Q: The target is a four helix bundle protein from Acidobacteriota: MASSYDDLRAWKQAMDLALAIYRNTRGFPKEELYGLTAQLRRAAVSVPSNIAEGKGRSSDKDFVLFLHHARGSLLELQTQLAIPTDLHYLTMPQAAQLLEQAEILAKTLNALINALKNPMAA

The starting minibinder is: LMVMKFPIEFMKKLAKRAMKSKNPEDRELAKRLLAILNEWDNDPDDSHAKVREYKKRALEVMDELYKDSEDPEELLAHRVLTRDYNAA

This is the structural model for those sequences.
Amino acid sequence: MASSYDDLRAWKQAMDLALAIYRNTRGFPKEELYGLTAQLRRAAVSVPSNIAEGKGRSSDKDFVLFLHHARGSLLELQTQLAIPTDLHYLTMPQAAQLLEQAEILAKTLNALINALKNPMAA
Amino acid sequence: LMVMKFPIEFMKKLAKRAMKSKNPEDRELAKRLLAILNEWDNDPDDSHAKVREYKKRALEVMDELYKDSEDPEELLAHRVLTRDYNAA
């Protein structure tokens, strides 16, 4: 019951970030639809998808493995945001907002991973 | 378990929104999607096979309902479920 709230928070933050990526890539040039747009959206979707898949596993150890995958996808997304910013598809404020959301989620994921590795003594 | 219900609630939100569409075909598809999501949400059988069956049924409706969508929320919901279905 208590851990399910933190799981929901991480997943909600990941979905909000992915939605922000979809919204901020709508205006990318059409020639990027199957290139940079698709790459960003794929990385963004990977984060909540890994959280959900890990939660569906039977053990906290398996959940932690998928949370590491989610964190990897988040780092990939953060790295990939540099290109559209340099190409001026994203403004500096838009990129900063997306990176801030990503950093908040990274902290939530790290906290969740640490809590699962070091559970309270029962 | 909780994460699976959480994606269902997002999809239910979108289905309920589509229930208010001016297009009667979209309203009918939305009714079918919401019925599937309610059945899924209330089914205690969370076996891989049963969950995969629900995902397939929901995707078939979402494919038609959102085929021309440019709405970020609809696109995201469809992509998340598609990724999850294909991962299995």

A: The structures and binding effects here, however plausible, are computed rather than measured.

Q: On binder helix 4, Arg83 hydrogen-bonds to target Ser46 and touches Ser49. Gain, loss or no change from glutamine in place of Arg83?

A: A predicted loss, with no reliable bound structure. Glutamine may be too short to reach those serines.

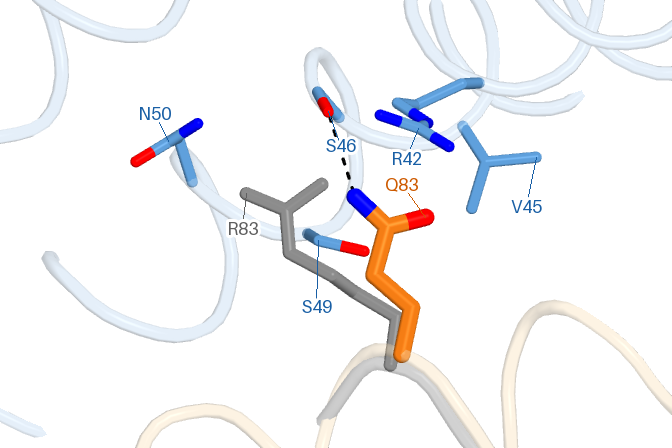
Glutamine in place of Arg83 near target Ser46 and Ser49, with the old side chain gray, the new orange and the target blue. Only one of the repeated predictions is pictured each time, with dashes for its possible hydrogen bonds; the text goes by what most predictions agree on, which may be fewer bonds.

Q: Binder Leu75 rests against target Tyr22. Does phenylalanine in place of Leu75 outperform the running best?

A: No, it is predicted to do far worse. Its placement is uncertain, but a rigid ring may crowd the tyrosine.

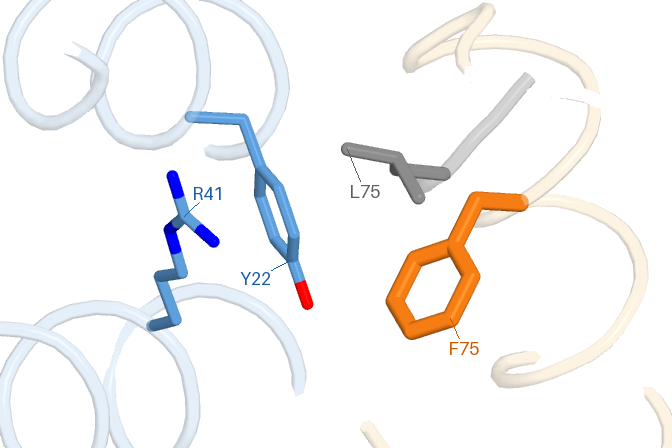
Phenylalanine in place of Leu75, near target Tyr22 and Arg41.

Q: Binder Pro72 meets target Tyr22, Arg23 and Arg26; binder Ala87 grazes target Glu53. Do glutamate in place of Pro72 and aspartate in place of Ala87 tighten the hold?

A: Seemingly not; the modelled grip loosens greatly, with no clear pose. Lost proline packing or repulsion from Glu53 could contribute.

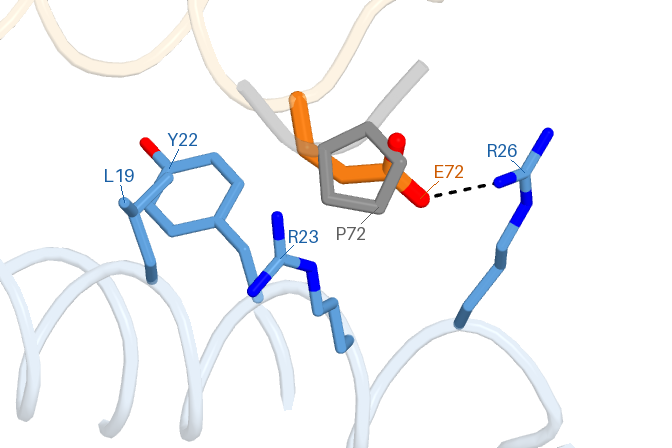
Glutamate in place of Pro72, near target Tyr22, Arg23 and Arg26.

Q: Consider aspartate in place of Pro7, leucine of Glu73, isoleucine of Leu75 and glycine of Arg79. The originals touch target Trp11, Leu19, Tyr22 and Val45, respectively. Is this mutant worth synthesizing?

A: No, predicted binding is much worse. No dependable structure explains why, though glycine may destabilize helix 4.

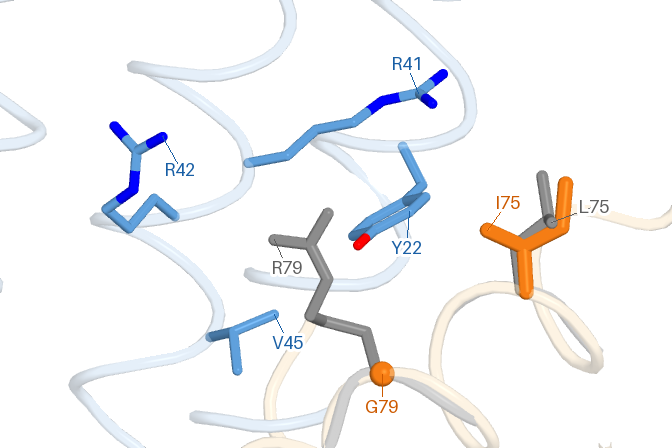
Isoleucine in place of Leu75 and glycine in place of Arg79, overlaid on the earlier pose near target Tyr22 and Val45.

Q: Binder Leu76 nestles among target Met15, Ala18, Leu19 and Tyr22. Is binding lost with glycine in place of Leu76 and tryptophan in place of the serine-contacting Arg83?

A: Yes, predicted binding falls sharply and the pose is unresolved. Both nonpolar packing and a hydrogen bond may be sacrificed.

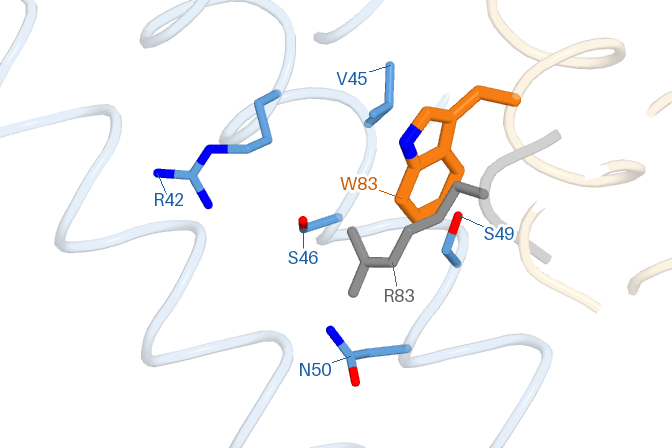
Tryptophan in place of Arg83, near target Ser46 and Ser49.

Q: Binder Leu1 has no steady partner, while Phe10 and Val80 touch target Met15. Gain or loss from glutamine in place of Leu1, methionine of Phe10, and leucine of both Val80 and Arg83?

A: A computed loss, without a trustworthy pose. Leucine cannot make Arg83's hydrogen bond, though any of these changes could matter.

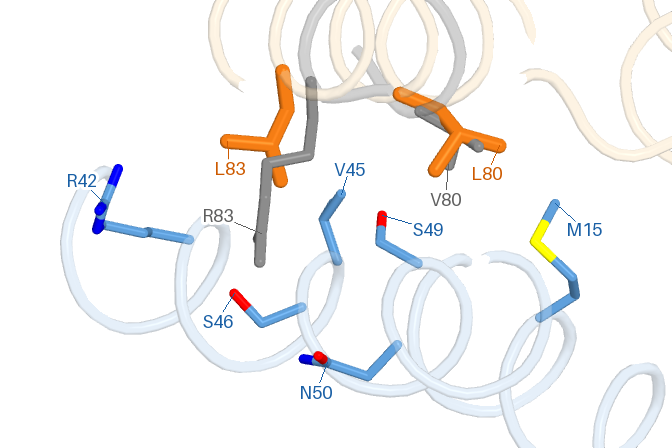
Leucine in place of Arg83 and Val80, near target Met15, Ser46 and Ser49.

Q: In the binder's loops, Glu70 brushes target Arg26 and Ala88 has no lasting contact. Do aspartate in place of Glu70 and serine in place of Ala88 beat the running best, still the starting design?

A: Yes, in the prediction, and both carry forward. Asp70 forms a salt bridge and backbone hydrogen bond with Arg26, while binder Met2 leaves target Ser4. Ser88 finds no partner, so Asp70 is the likelier contributor, though it is not tested alone.

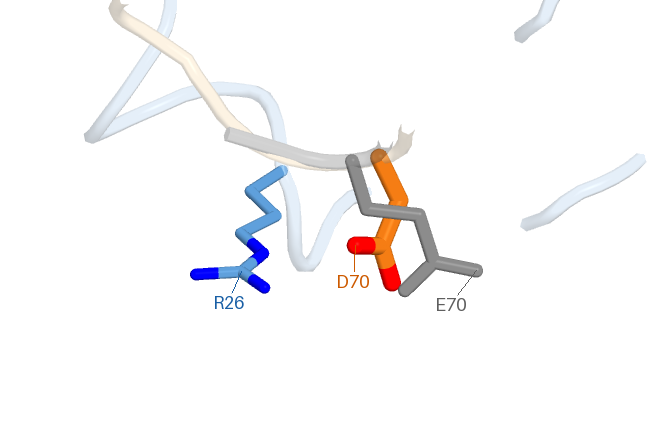
Aspartate in place of Glu70, near target Arg26.

Q: On binder helix 1, Pro7 lies against target Trp11. Does leucine in place of Pro7 hold more tightly?

A: The predictions say yes, and it stays. Leucine also meets Trp11, perhaps covering the ring better while suiting a helix better than proline.

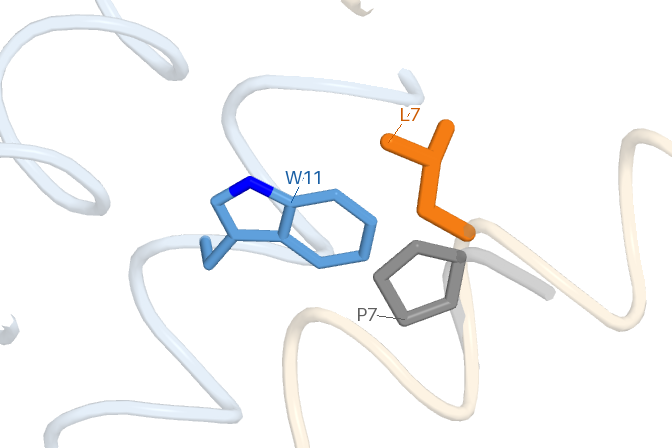
Leucine in place of Pro7, near target Trp11.

Q: Binder Phe6 contacts target Leu8, Trp11 and Lys12. Is the mutant with alanine in place of Phe6 worth making?

A: Likely so; predicted binding improves, and it becomes the running best. Ala6 touches only Trp11, but binder Met2 regains target Ser4, and binder Val3 gains target Leu8 and Ala52. Less bulk may let helix 1 settle, although binder Glu73 loses a salt bridge to target Arg23.

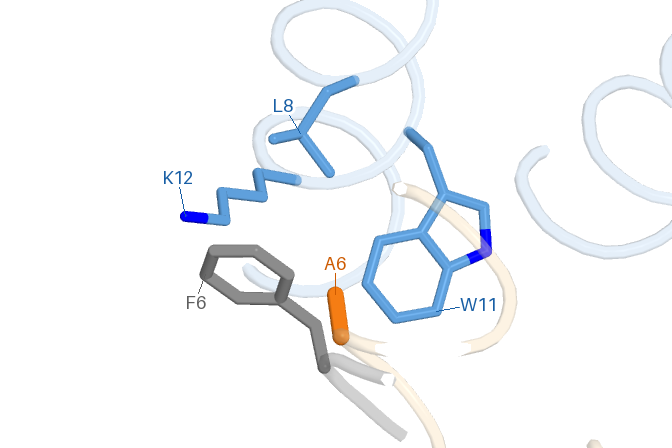
Alanine in place of Phe6, near target Leu8, Trp11 and Lys12.

Q: Binder Met2 now touches target Ser4, Tyr5 and Leu8; binder Leu7, Leu76 and Arg83 keep their partners. Is binding lost with glutamate in place of Met2, glycine of Leu76, and phenylalanine of both Leu7 and Arg83?

A: Yes, computed binding drops steeply, with no settled pose. Removing Leu76's side chain is again a plausible, unisolated cause.

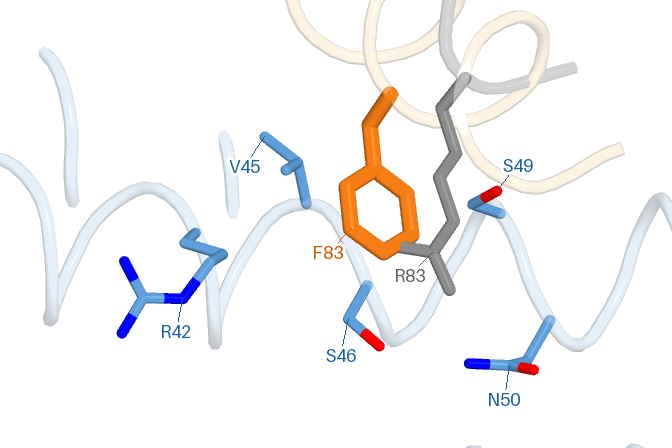
Phenylalanine in place of Arg83, near target Ser46 and Ser49.

Q: Binder Arg79 leans on target Val45. Gain, loss or no change from tryptophan in place of Arg79?

A: A large predicted loss. The bound arrangement is uncertain, but the broad ring may not fit there.

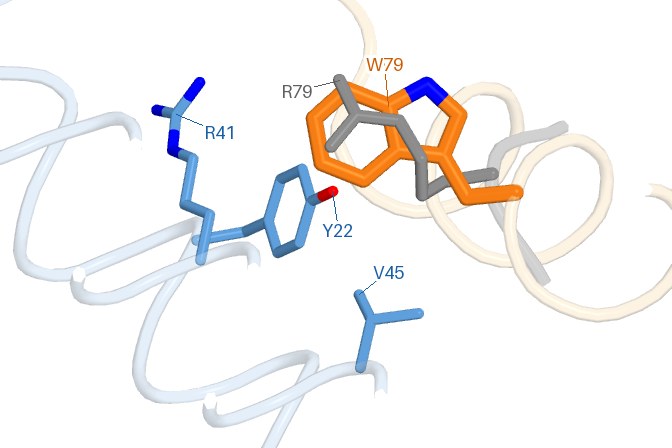
Tryptophan in place of Arg79, near target Tyr22, Arg41 and Val45.

Q: At that same contact, does alanine in place of Arg79 outperform the running best?

A: It is predicted to, and it is kept. Alanine still touches Val45, suggesting that a methyl group supplies enough nonpolar contact without arginine's bulk or charge.

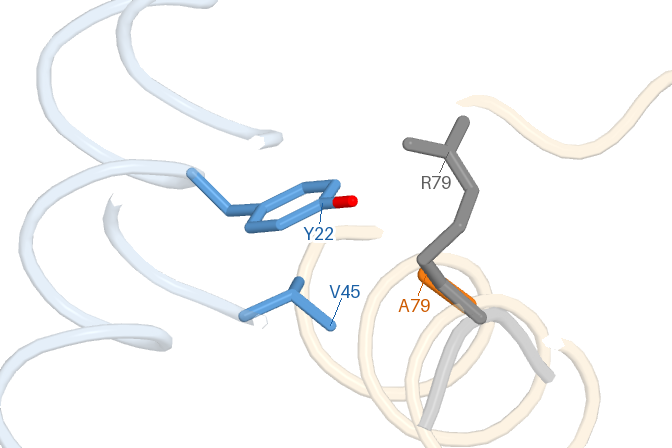
Alanine in place of Arg79, near target Tyr22 and Val45.

Q: Binder Val3 touches target Leu8, Trp11 and Ala52. Binder Glu73 and Ala79 meet target Leu19 and Val45, respectively, and binder Asp84 skims target Ser49. Does the grip tighten with methionine in place of Val3, tyrosine of Glu73, isoleucine of Ala79 and threonine of Asp84?

A: Seemingly not; the modelled grip is far looser. Added bulk may be responsible, but no credible pose shows where.

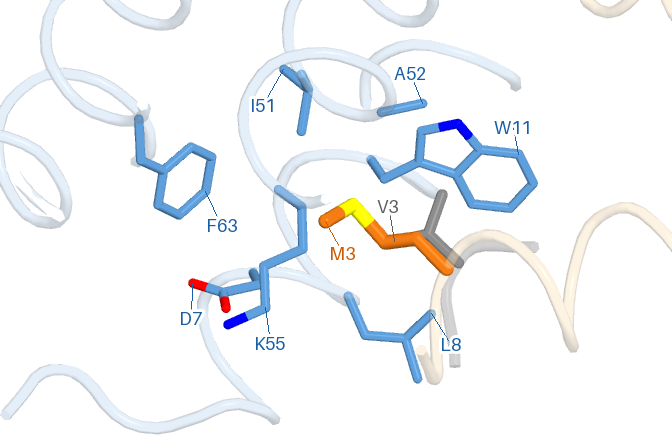
Methionine in place of Val3, near target Leu8, Trp11 and Ala52.

Q: Is tyrosine in place of Ala79, beside target Val45, worth synthesizing?

A: No, it is expected to bind worse. Tyrosine still reaches Val45, but binder Asp70 loses its backbone hydrogen bond to target Arg26, perhaps because the ring shifts helix 4.

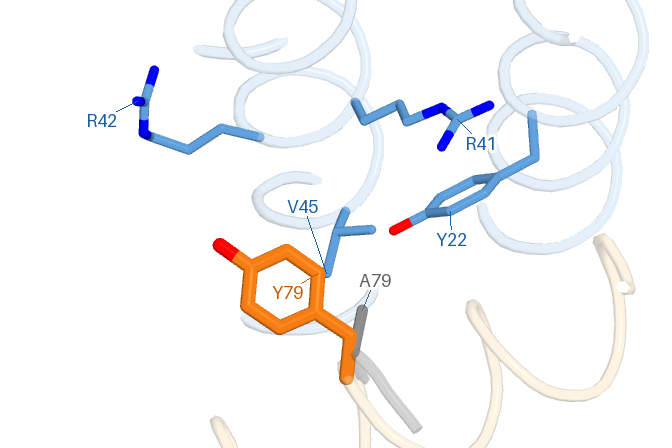
Tyrosine in place of Ala79, near target Tyr22 and Val45.

Q: Is binding lost with alanine in place of Val3, which spans target Leu8, Trp11 and Ala52?

A: Yes, predicted binding declines. Alanine retains only Trp11 and seems too small to fill the space.

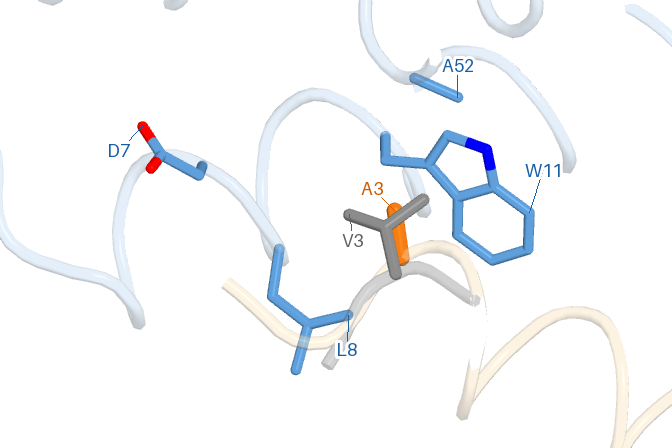
Alanine in place of Val3, near target Leu8, Trp11 and Ala52.

Q: Gain, loss or no change from isoleucine in place of that same Val3, plus valine in place of Leu76, on the patch around target Leu19?

A: Essentially no predicted change, so neither is kept. Ile3 adds target Asp7 and Lys55, and Val76 keeps leucine's partners. Both may be tolerated, or their effects may cancel.

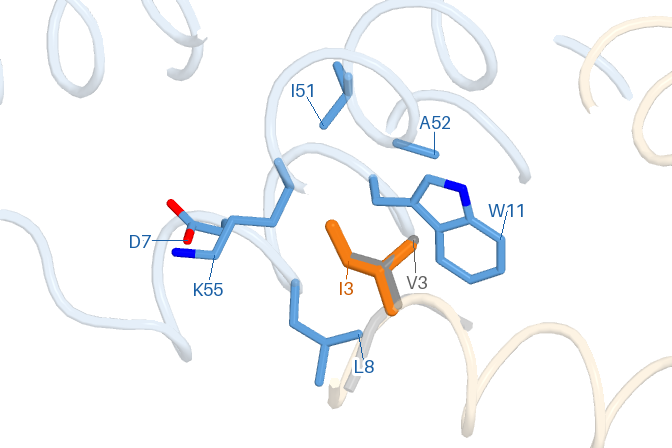
Isoleucine in place of Val3, near target Asp7, Trp11 and Lys55.

Q: His48, on binder helix 3, has no stable target contact. Does arginine in place of His48 outperform the running best?

A: No, predicted performance is on par, and the running best stands. Arg48 approaches target Arg57, a like charge, apparently at little net cost.

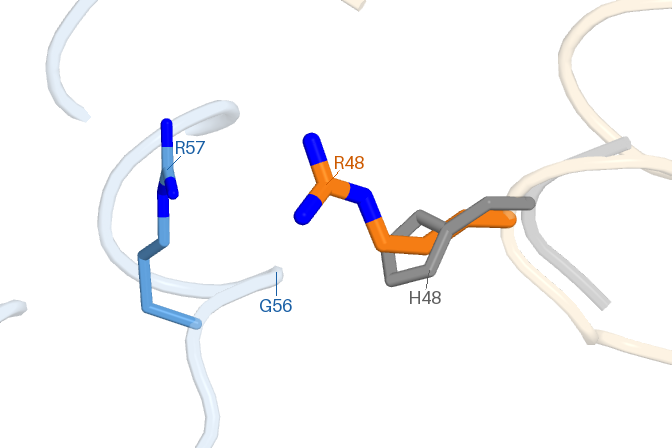
Arginine in place of His48, near target Gly56 and Arg57.

Q: Binder Leu1 and His48 lack steady partners, Asp70 pairs with target Arg26, and Asp84 grazes target Ser49. Is the hold tighter with serine in place of Leu1, arginine of His48, glutamate of Asp70 and methionine of Asp84?

A: As modelled, yes, and all are kept. Ser1 touches target Lys55, Arg48 lies against target Arg57, and Met84 covers target Ser49 and Ala52. The binder's own Lys55 gains a salt bridge to target Glu53. Binder Val80 trades target Met15 for a backbone hydrogen bond to Ser49, and binder Val3 trades target Leu8 for Asp7.

These gains seem to outweigh Glu70 scarcely reaching Arg26 and binder Pro72 leaving target Tyr22, but no single change can take the credit.

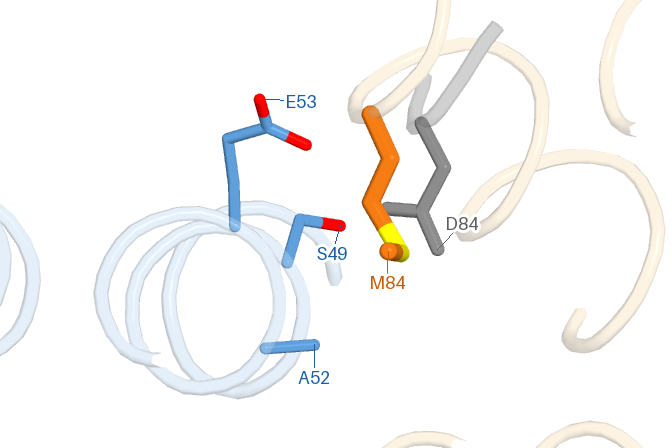
Methionine in place of Asp84, near target Ser49, Ala52 and Glu53.

Q: Which design is best overall?

A: That last mutant, predicted to bind far better than the start: SMVMKALIEFMKKLAKRAMKSKNPEDRELAKRLLAILNEWDNDPDDSRAKVREYKKRALEVMDELYKDSEDPEELLAHAVLTRMYNAS

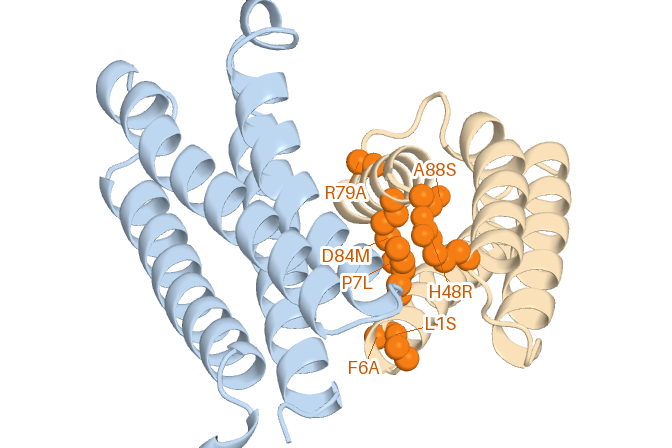
The final complex, with the target pale blue, the binder pale orange and side chains that differ from the start as orange spheres.

Q: What does this target want from a binder?

A: The predictions favor nonpolar side chains of well-matched size on helices 1 and 4. Around target Trp11, that means valine or possibly isoleucine at binder position 3, alanine at 6 and leucine at 7. Binder Phe10, Pro72, Leu75 and Leu76 cover the target from Met15 to Arg26, and a small alanine at 79 suits target Val45.

They also favor a long hydrogen-bond donor, binder Arg83, facing target Ser46, while neighboring binder Met84 has support only in combination. They disfavor aromatic rings at 75 and 79, phenylalanine at 6, alanine at 3 and glutamine at 83. Glycine at 76 also looks risky, though it appears only alongside other changes.